Designing a minibinder for phosphopantetheine adenylyltransferase

Target, phosphopantetheine adenylyltransferase from Bacillota: MKVIYPGSFDPLTLGHIDIIKRLSKMFDEVVVAVLINEHKKSVFSLEEREEIIKEQMIKDGIENVSISSFDGLLVNFAKENDIKIVARGLREVTDYEYEKNIAMFNSKLMDGLETIFLLSNPNYSFISSSGVREVATFKGDVSSFVSKEVEERIKVKFEY

Starting binder, 75 residues: DPIADYRLLSGEAEKNAARAAAEGYPEDAETVRRIQEKLEAIDLENTPPEELERQVKEVMVRFYYLLQIQAARHQ

Predicted starting complex, target first:
Amino acid sequence: MKVIYPGSFDPLTLGHIDIIKRLSKMFDEVVVAVLINEHKKSVFSLEEREEIIKEQMIKDGIENVSISSFDGLLVNFAKENDIKIVARGLREVTDYEYEKNIAMFNSKLMDGLETIFLLSNPNYSFISSSGVREVATFKGDVSSFVSKEVEERIKVKFEY
Amino acid sequence: DPIADYRLLSGEAEKNAARAAAEGYPEDAETVRRIQEKLEAIDLENTPPEELERQVKEVMVRFYYLLQIQAARHQ
Repeated sequence: MKVIYPGSFDPLTLGHIDIIKRLSKMFDEVVVAVLINEHKKSVFSLEEREEIIKEQMIKDGIENVSISSFDGLLVNFAKENDIKIVARGLREVTDYEYEKNIAMFNSKLMDGLETIFLLSNPNYSFISSSGVREVATFKGDVSSFVSKEVEERIKVKFEY
Repeated sequence: DPIADYRLLSGEAEKNAARAAAEGYPEDAETVRRIQEKLEAIDLENTPPEELERQVKEVMVRFYYLLQIQAARHQ
């Protein structure tokens, strides 16, 4: 059984890594689906984001994860790949409001598409990619939010 | 049921507009306003059911794409 884990991953955080590890133990295959958003300038290119995820999976010895990207609708990506389960992480109440809405419309747009939620590990519940990017804008210490490899890429990208 | 879908979409769009404004995302608020205008233009009384379903679904797709962007921002 396959599951999609969609996100921007700009950058990959310790919270994302935790969710991917947990999904890899629950499903035969995990598709990490990187969203292409034409209306938002990403800090890391699509190629960089995919490379970061791939390197992390190798480091952690996770063999049942594939990386794909998509633009447009997640439901169309799910249909094209014959995948009927989408996983999302939940950190706090405001996440739930957005995630409930998208899950509700997923089911309206694709019959049989199910969304599952994994509660964030308490150690990572305060971490988001946008929070990491904000700290990095001020050249702050991101070592508690991302892997060492991502931290080094951030230091280069933001010219620490 | 396209009328039920219309009502669901209209209610969720209204909530989203308020939330986007409160969170300081004016581009999202403008996008939702345009979605609400498209919904209001749908003639619920005189549109045949198959065409009504198509029109409501088209607006739903636009709203869903906005939701995707918003959800990605918060992860």

The site centres on a target helix bearing hydrophobic Y98, I102, F105 and L109, with acidic D95 and E97 near one end and basic K108 near the other. Target G72, L73 and L74 lie alongside. The binder meets this surface with its first and third helices.

Every structure and outcome here reflects how a predictive model sees the interface, and none is a laboratory measurement. Each variant carries substitutions in the binder and is compared with the reference, the best design so far.

1. Q: Binder E12 touches target M104 and F105, while binder Y64 lies among target L73, I102, F105 and L109, hydrogen-bonding to N106 and the V75 backbone. What do E12→V and Y64→V do?
A: Predicted binding is much stronger, and this variant becomes the reference. V12 meets target N101 and F105, and V64 keeps target L73, F105 and L109 without the hydrogen bonds. Compact nonpolar side chains may suit this greasy patch, though neither substitution is tested alone.

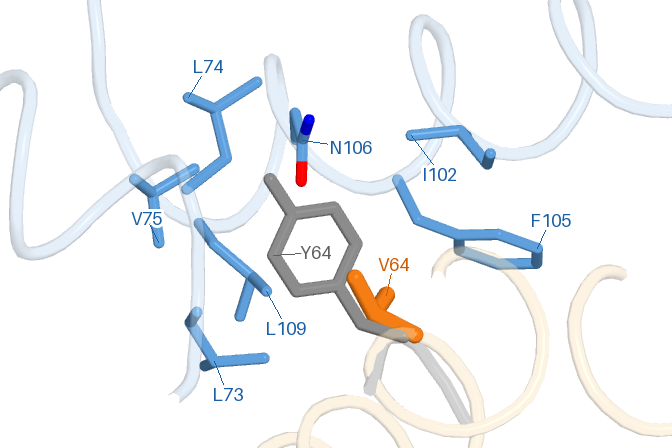
Y64→V beside target L73, F105, N106 and L109, with the old side chain gray, the new one orange and target residues blue. In every panel, a dashed line is a polar contact in that particular model; the text counts only contacts that most of the models share.

2. Q: Binder L8 rests against target M104, F105 and K108, and binder Q75 contacts target R88 and the S129 backbone. How do L8→R and Q75→Y fare?
A: The variant comes out behind in the prediction. R8 loses target K108, perhaps through repulsion between like charges. Y75 trades the glutamine's contacts for target G89, R91 and H16.

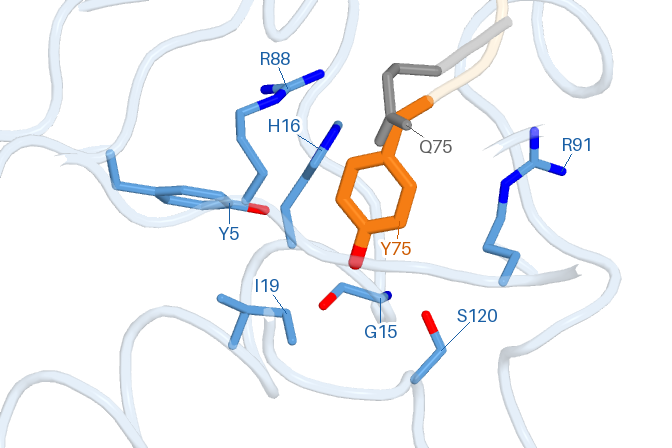
Q75→Y with target H16, R88 and R91.

3. Q: Binder V61 touches target L73 and L109, and binder H74 contacts target Y98 and, through its own backbone, R91. What follows from V61→A and H74→R?
A: Computed binding goes up, and both substitutions are kept. A61 only grazes the valine's partners. R74 retains the histidine's contacts and adds a hydrogen bond to target T94 and a salt bridge to D95, a plausible but unisolated source of the gain.

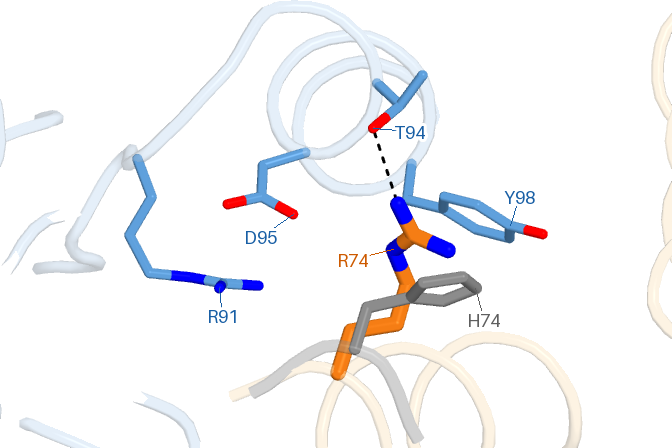
H74→R with target R91, T94, D95 and Y98.

4. Q: Binder V12 meets target N101 and F105, and binder M60 spans target F105, K108 and L109. What happens with V12→Y and M60→Y?
A: The modelled interaction gets much weaker. Both tyrosines keep the old partners and add a contact, but binder K57 loses its hold on target K108 and L109. The rings may be too bulky for the helices to settle together.

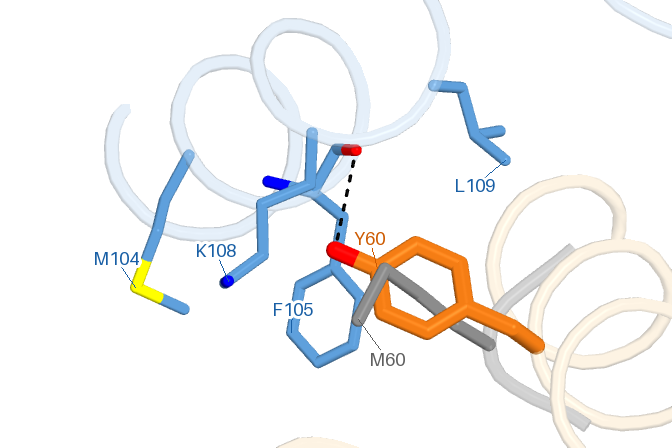
M60→Y with target F105, K108 and L109.

5. Q: Binder L9 touches target F105, and binder L67 sits against target N101, I102 and F105. Where do L9→I and L67→Y lead?
A: This is expected to be a far weaker binder. I9 still reaches target F105, but Y67 leaves it, meeting Y98 and hydrogen-bonding to N101. Losing that hydrophobic contact may be costly, as may isoleucine's lower preference for helices.

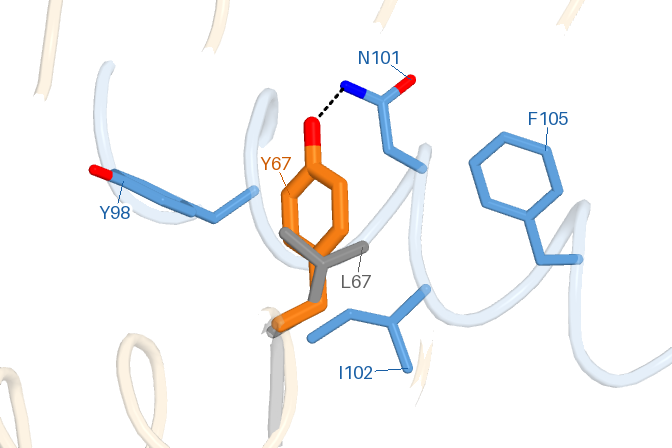
L67→Y with target Y98, N101, I102 and F105.

6. Q: Binder V64 contacts target L73, F105 and L109, while binder A72 just brushes target S8 and L35. What about V64→M and A72→L?
A: Computed binding goes down sharply. M64 additionally reaches target I102 and N106, and L72 meets target P6, G7 and L35. The added contacts do not explain the drop, although crowding is possible.

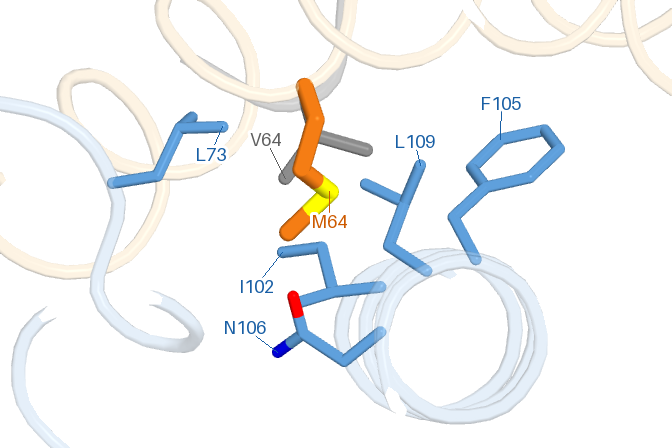
V64→M with target L73, I102, F105, N106 and L109.

7. Q: Binder K57 touches target L109 and hydrogen-bonds to the K108 backbone, and binder R74 engages target R91, T94, D95 and Y98. What is the effect of K57→F and R74→Y?
A: Predicted binding is about the same, so the reference stays. F57 keeps target L109, and Y74 lies against target D95 and Y98 with no salt bridge. Aromatic contact may offset the lost polar bonds, which seem not to be indispensable.

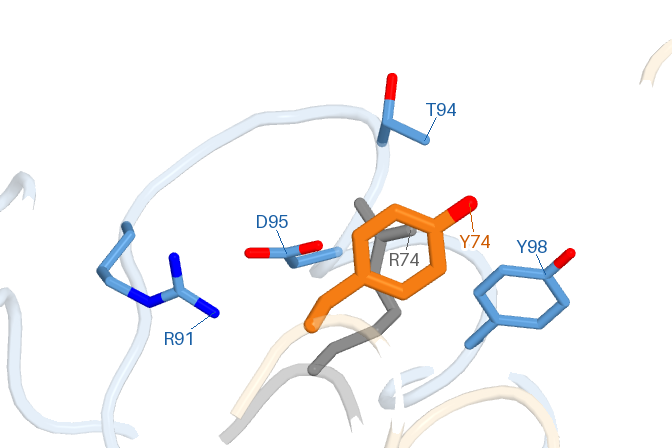
R74→Y with target R91, T94, D95 and Y98.

8. Q: Binder Q68 hydrogen-bonds to the backbone of target G72 and L74, and binder A72 hardly reaches the target. How do Q68→F and A72→Y compare?
A: The modelled interaction gets weaker. F68 contacts target L73, L74 and I102, and Y72 meets target P6, G7, L35 and R88. Phenylalanine cannot make glutamine's hydrogen bonds, which may leave the target backbone covered but unpaired.

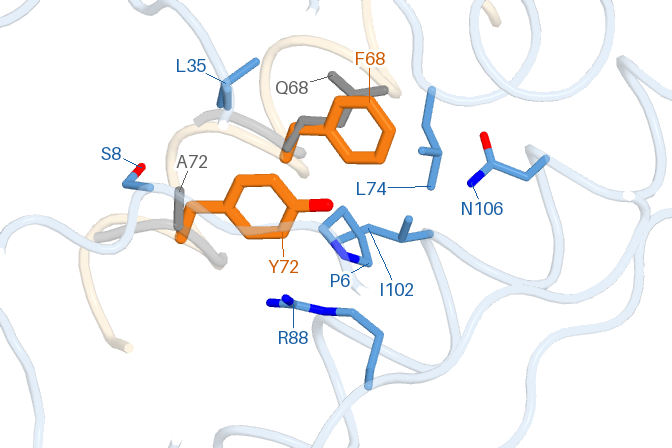
Q68→F and A72→Y with target P6, L35, L74, R88 and I102.

9. Q: Binder M60 covers target F105, K108 and L109, and binder I69 touches target N37. What comes of M60→E and I69→N?
A: The variant falls far behind in the prediction. N69 hydrogen-bonds to target N37, but E60 retains only target F105, and binder D5, L8 and K57 also lose contacts nearby. A carboxylate probably fits this hydrophobic spot poorly, even near a target lysine.

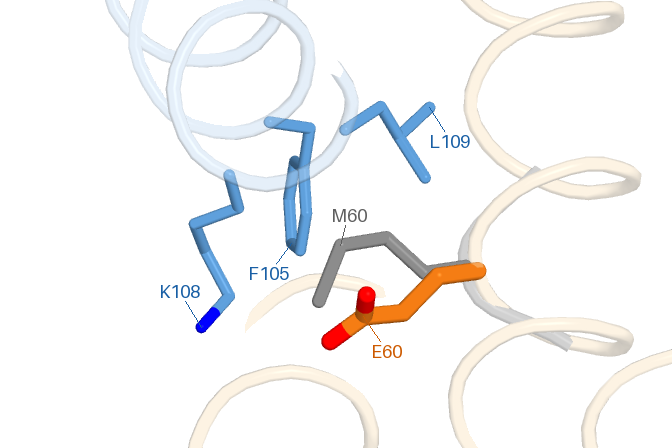
M60→E with target F105, K108 and L109.

10. Q: Binder R19 forms a salt bridge with target E97 and touches Y98, while binder L67 meets target N101, I102 and F105. What do R19→K and L67→W bring?
A: Computed binding holds about level, and the reference stands. K19 loses the salt bridge, but binder K15 takes it up. W67 contacts target Y98, I102 and F105. Unlike the earlier tyrosine it keeps F105, suggesting that this contact matters more than size.

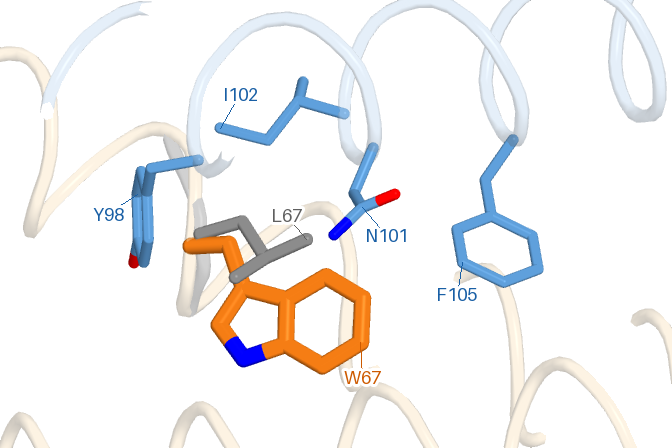
L67→W with target Y98, N101, I102 and F105.

11. Q: Binder R19 contacts target E97 and Y98, and binder Q68 bonds to the backbone of target G72 and L74. How do R19→I and Q68→L turn out?
A: Predicted binding is weaker. I19 scarcely reaches target Y98, and L68 shifts to target F70. The salt bridge and backbone hydrogen bonds vanish together, so either loss could be responsible.

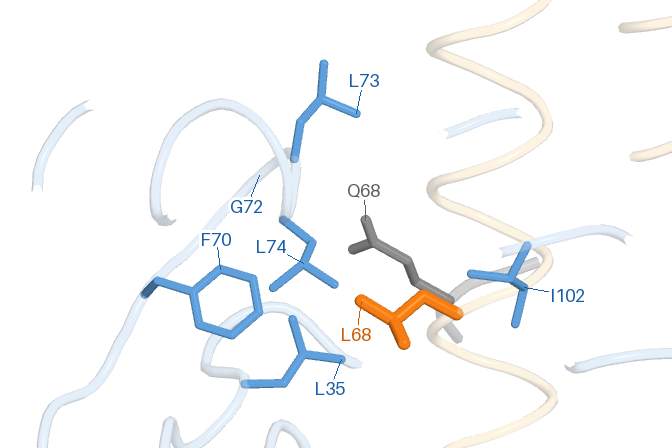
Q68→L with target F70, G72, L73 and L74.

12. Q: Binder A61 skims target L73 and L109, and binder Q70 leans on target Y98. What results from A61→L and Q70→G?
A: The variant is expected to be a weaker binder. L61 engages both target leucines, while G70 nearly loses target Y98. Binder K57 and R74 also lose polar bonds. Added bulk may shift the helix, or glycine may destabilize it.

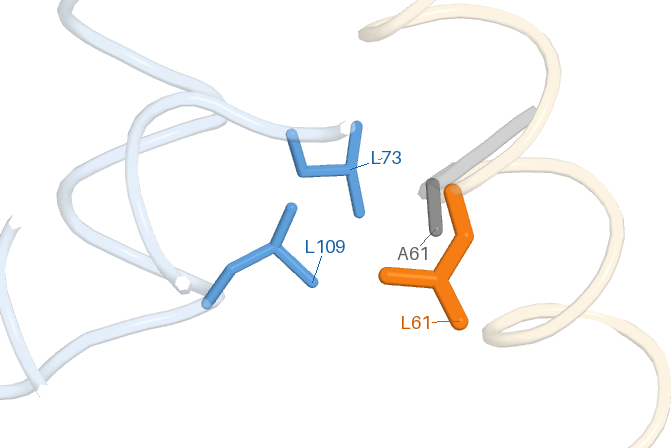
A61→L with target L73 and L109.

13. Q: Binder L8 touches target M104 and F105, and binder M60 lies across target F105, K108 and L109. What happens with L8→E and M60→K?
A: Computed binding goes down steeply. E8 gains a salt bridge to target K108 but loses F105, and K60 keeps only target F105 and L109. The new ion pair seems a poor exchange for nonpolar cover.

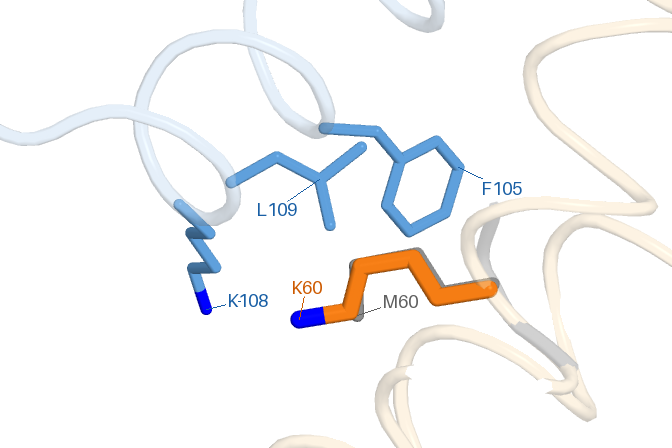
M60→K with target F105, K108 and L109.

14. Q: Binder V64 meets target L73, F105 and L109, and binder R74 makes polar bonds to target R91, T94 and D95. How do V64→Y and R74→F fare?
A: The modelled interaction gets far weaker. Y64 regains its hydrogen bonds to target V75 and N106, while F74 lies along target V93, T94, D95 and Y98 without polar bonds. An aromatic at 74 is tolerated in variant 7, so bulk at 64 is the likelier cause.

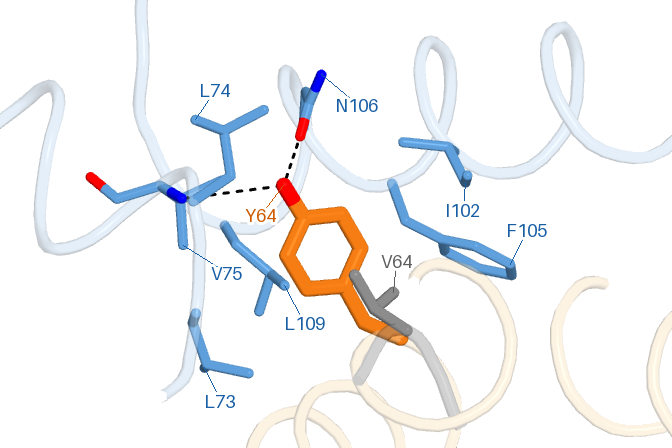
V64→Y with target L73, V75, I102, N106 and L109.

15. Q: Binder V64 sits among target L73, F105 and L109, and binder I69 rests on target N37. What about V64→N and I69→Q?
A: This variant comes out behind in the prediction. N64 hydrogen-bonds to target N106 but loses L73, and Q69 hydrogen-bonds to target N37. These bonds may not repay the cost of stripping water from the amides.

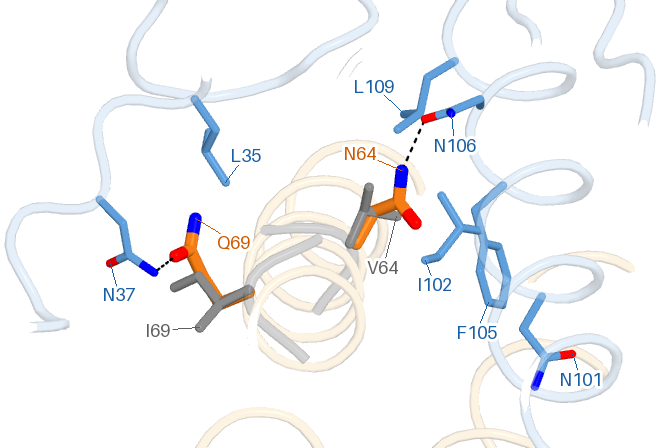
V64→N and I69→Q with target N37, F105, N106 and L109.

16. Q: Binder E27, on the second helix, has no lasting target contact, and binder A71 only brushes target R88, E99 and I102. What do E27→D and A71→L do?
A: Predicted binding is stronger, and the variant becomes the reference. D27 stays out of contact, while L71 settles against target E99 and I102. Binder R19 also gains a salt bridge to target D95. Leucine probably fills spare room, though a contribution from D27 cannot be excluded.

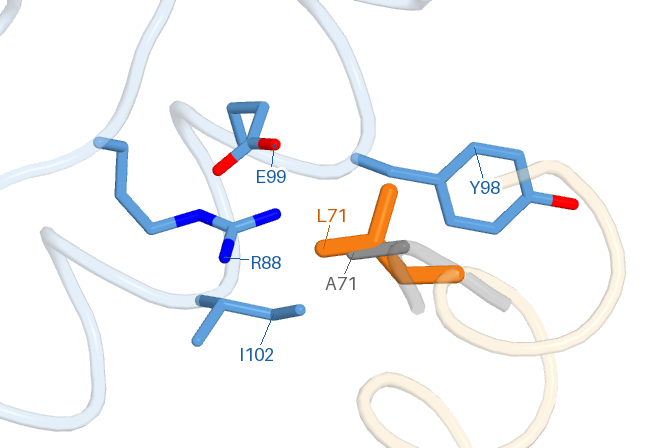
A71→L with target R88, Y98, E99 and I102.

17. Q: Binder K57 contacts target K108 and L109, and binder L71 meets target E99 and I102. Where do K57→E and L71→G lead?
A: The result is expected to be a much weaker binder. Both new residues make only glancing contact. Glycine likely empties the space leucine fills and loosens the helix, while glutamate cannot donate lysine's hydrogen bond.

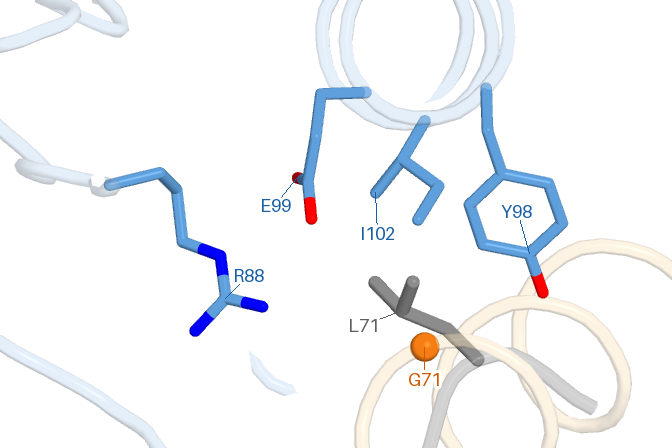
L71→G with target R88, Y98, E99 and I102.

18. Q: Binder K57 and M60 both contact target K108 and L109, with M60 also on target F105. What follows from K57→V and M60→E?
A: Predicted binding is far weaker. V57 merely grazes target L109, and E60 again keeps only target F105. The resemblance to variant 9 points to the glutamate, although it is never tested alone.

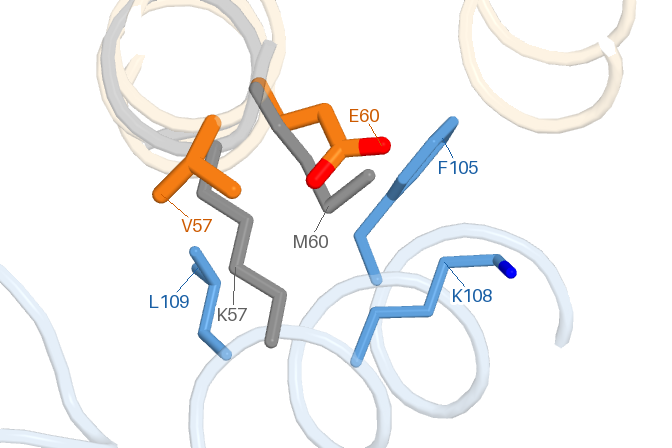
M60→E and K57→V with target F105, K108 and L109.

The best design is variant 16, which carries E12→V, E27→D, V61→A, Y64→V, A71→L and H74→R. Its interface is confidently modelled, and its predicted binding is much stronger than the starting binder's.

Final sequence: DPIADYRLLSGVAEKNAARAAAEGYPDDAETVRRIQEKLEAIDLENTPPEELERQVKEVMARFVYLLQIQLARRQ

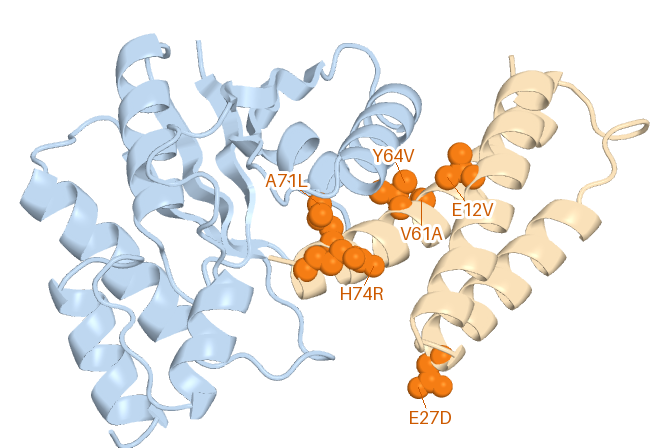
The final complex, with the target pale blue, the binder pale orange and side chains that differ from the start as orange spheres.

Since substitutions come in pairs, preferences at single positions are inferences. The predictions favor nonpolar cover around target I102, F105 and L109, supplied by binder L8, L9, V12, M60, V64, L67 and L71, with a small residue at 61. Around this core they favor binder Q68 bonding to the target backbone, K57 reaching target K108, and basic residues at 19 and 74 facing target D95 and E97, though some exchanges at 19, 57, 67 and 74 are tolerated.

The predictions disfavor charge at binder positions 8 and 60, tyrosines at 12 and 60, larger or polar side chains at 64, hydrophobic replacements at 68, bulk at 72 and glycine in the third helix. Overall, they favor a close fit to the target helix over simply adding contacts.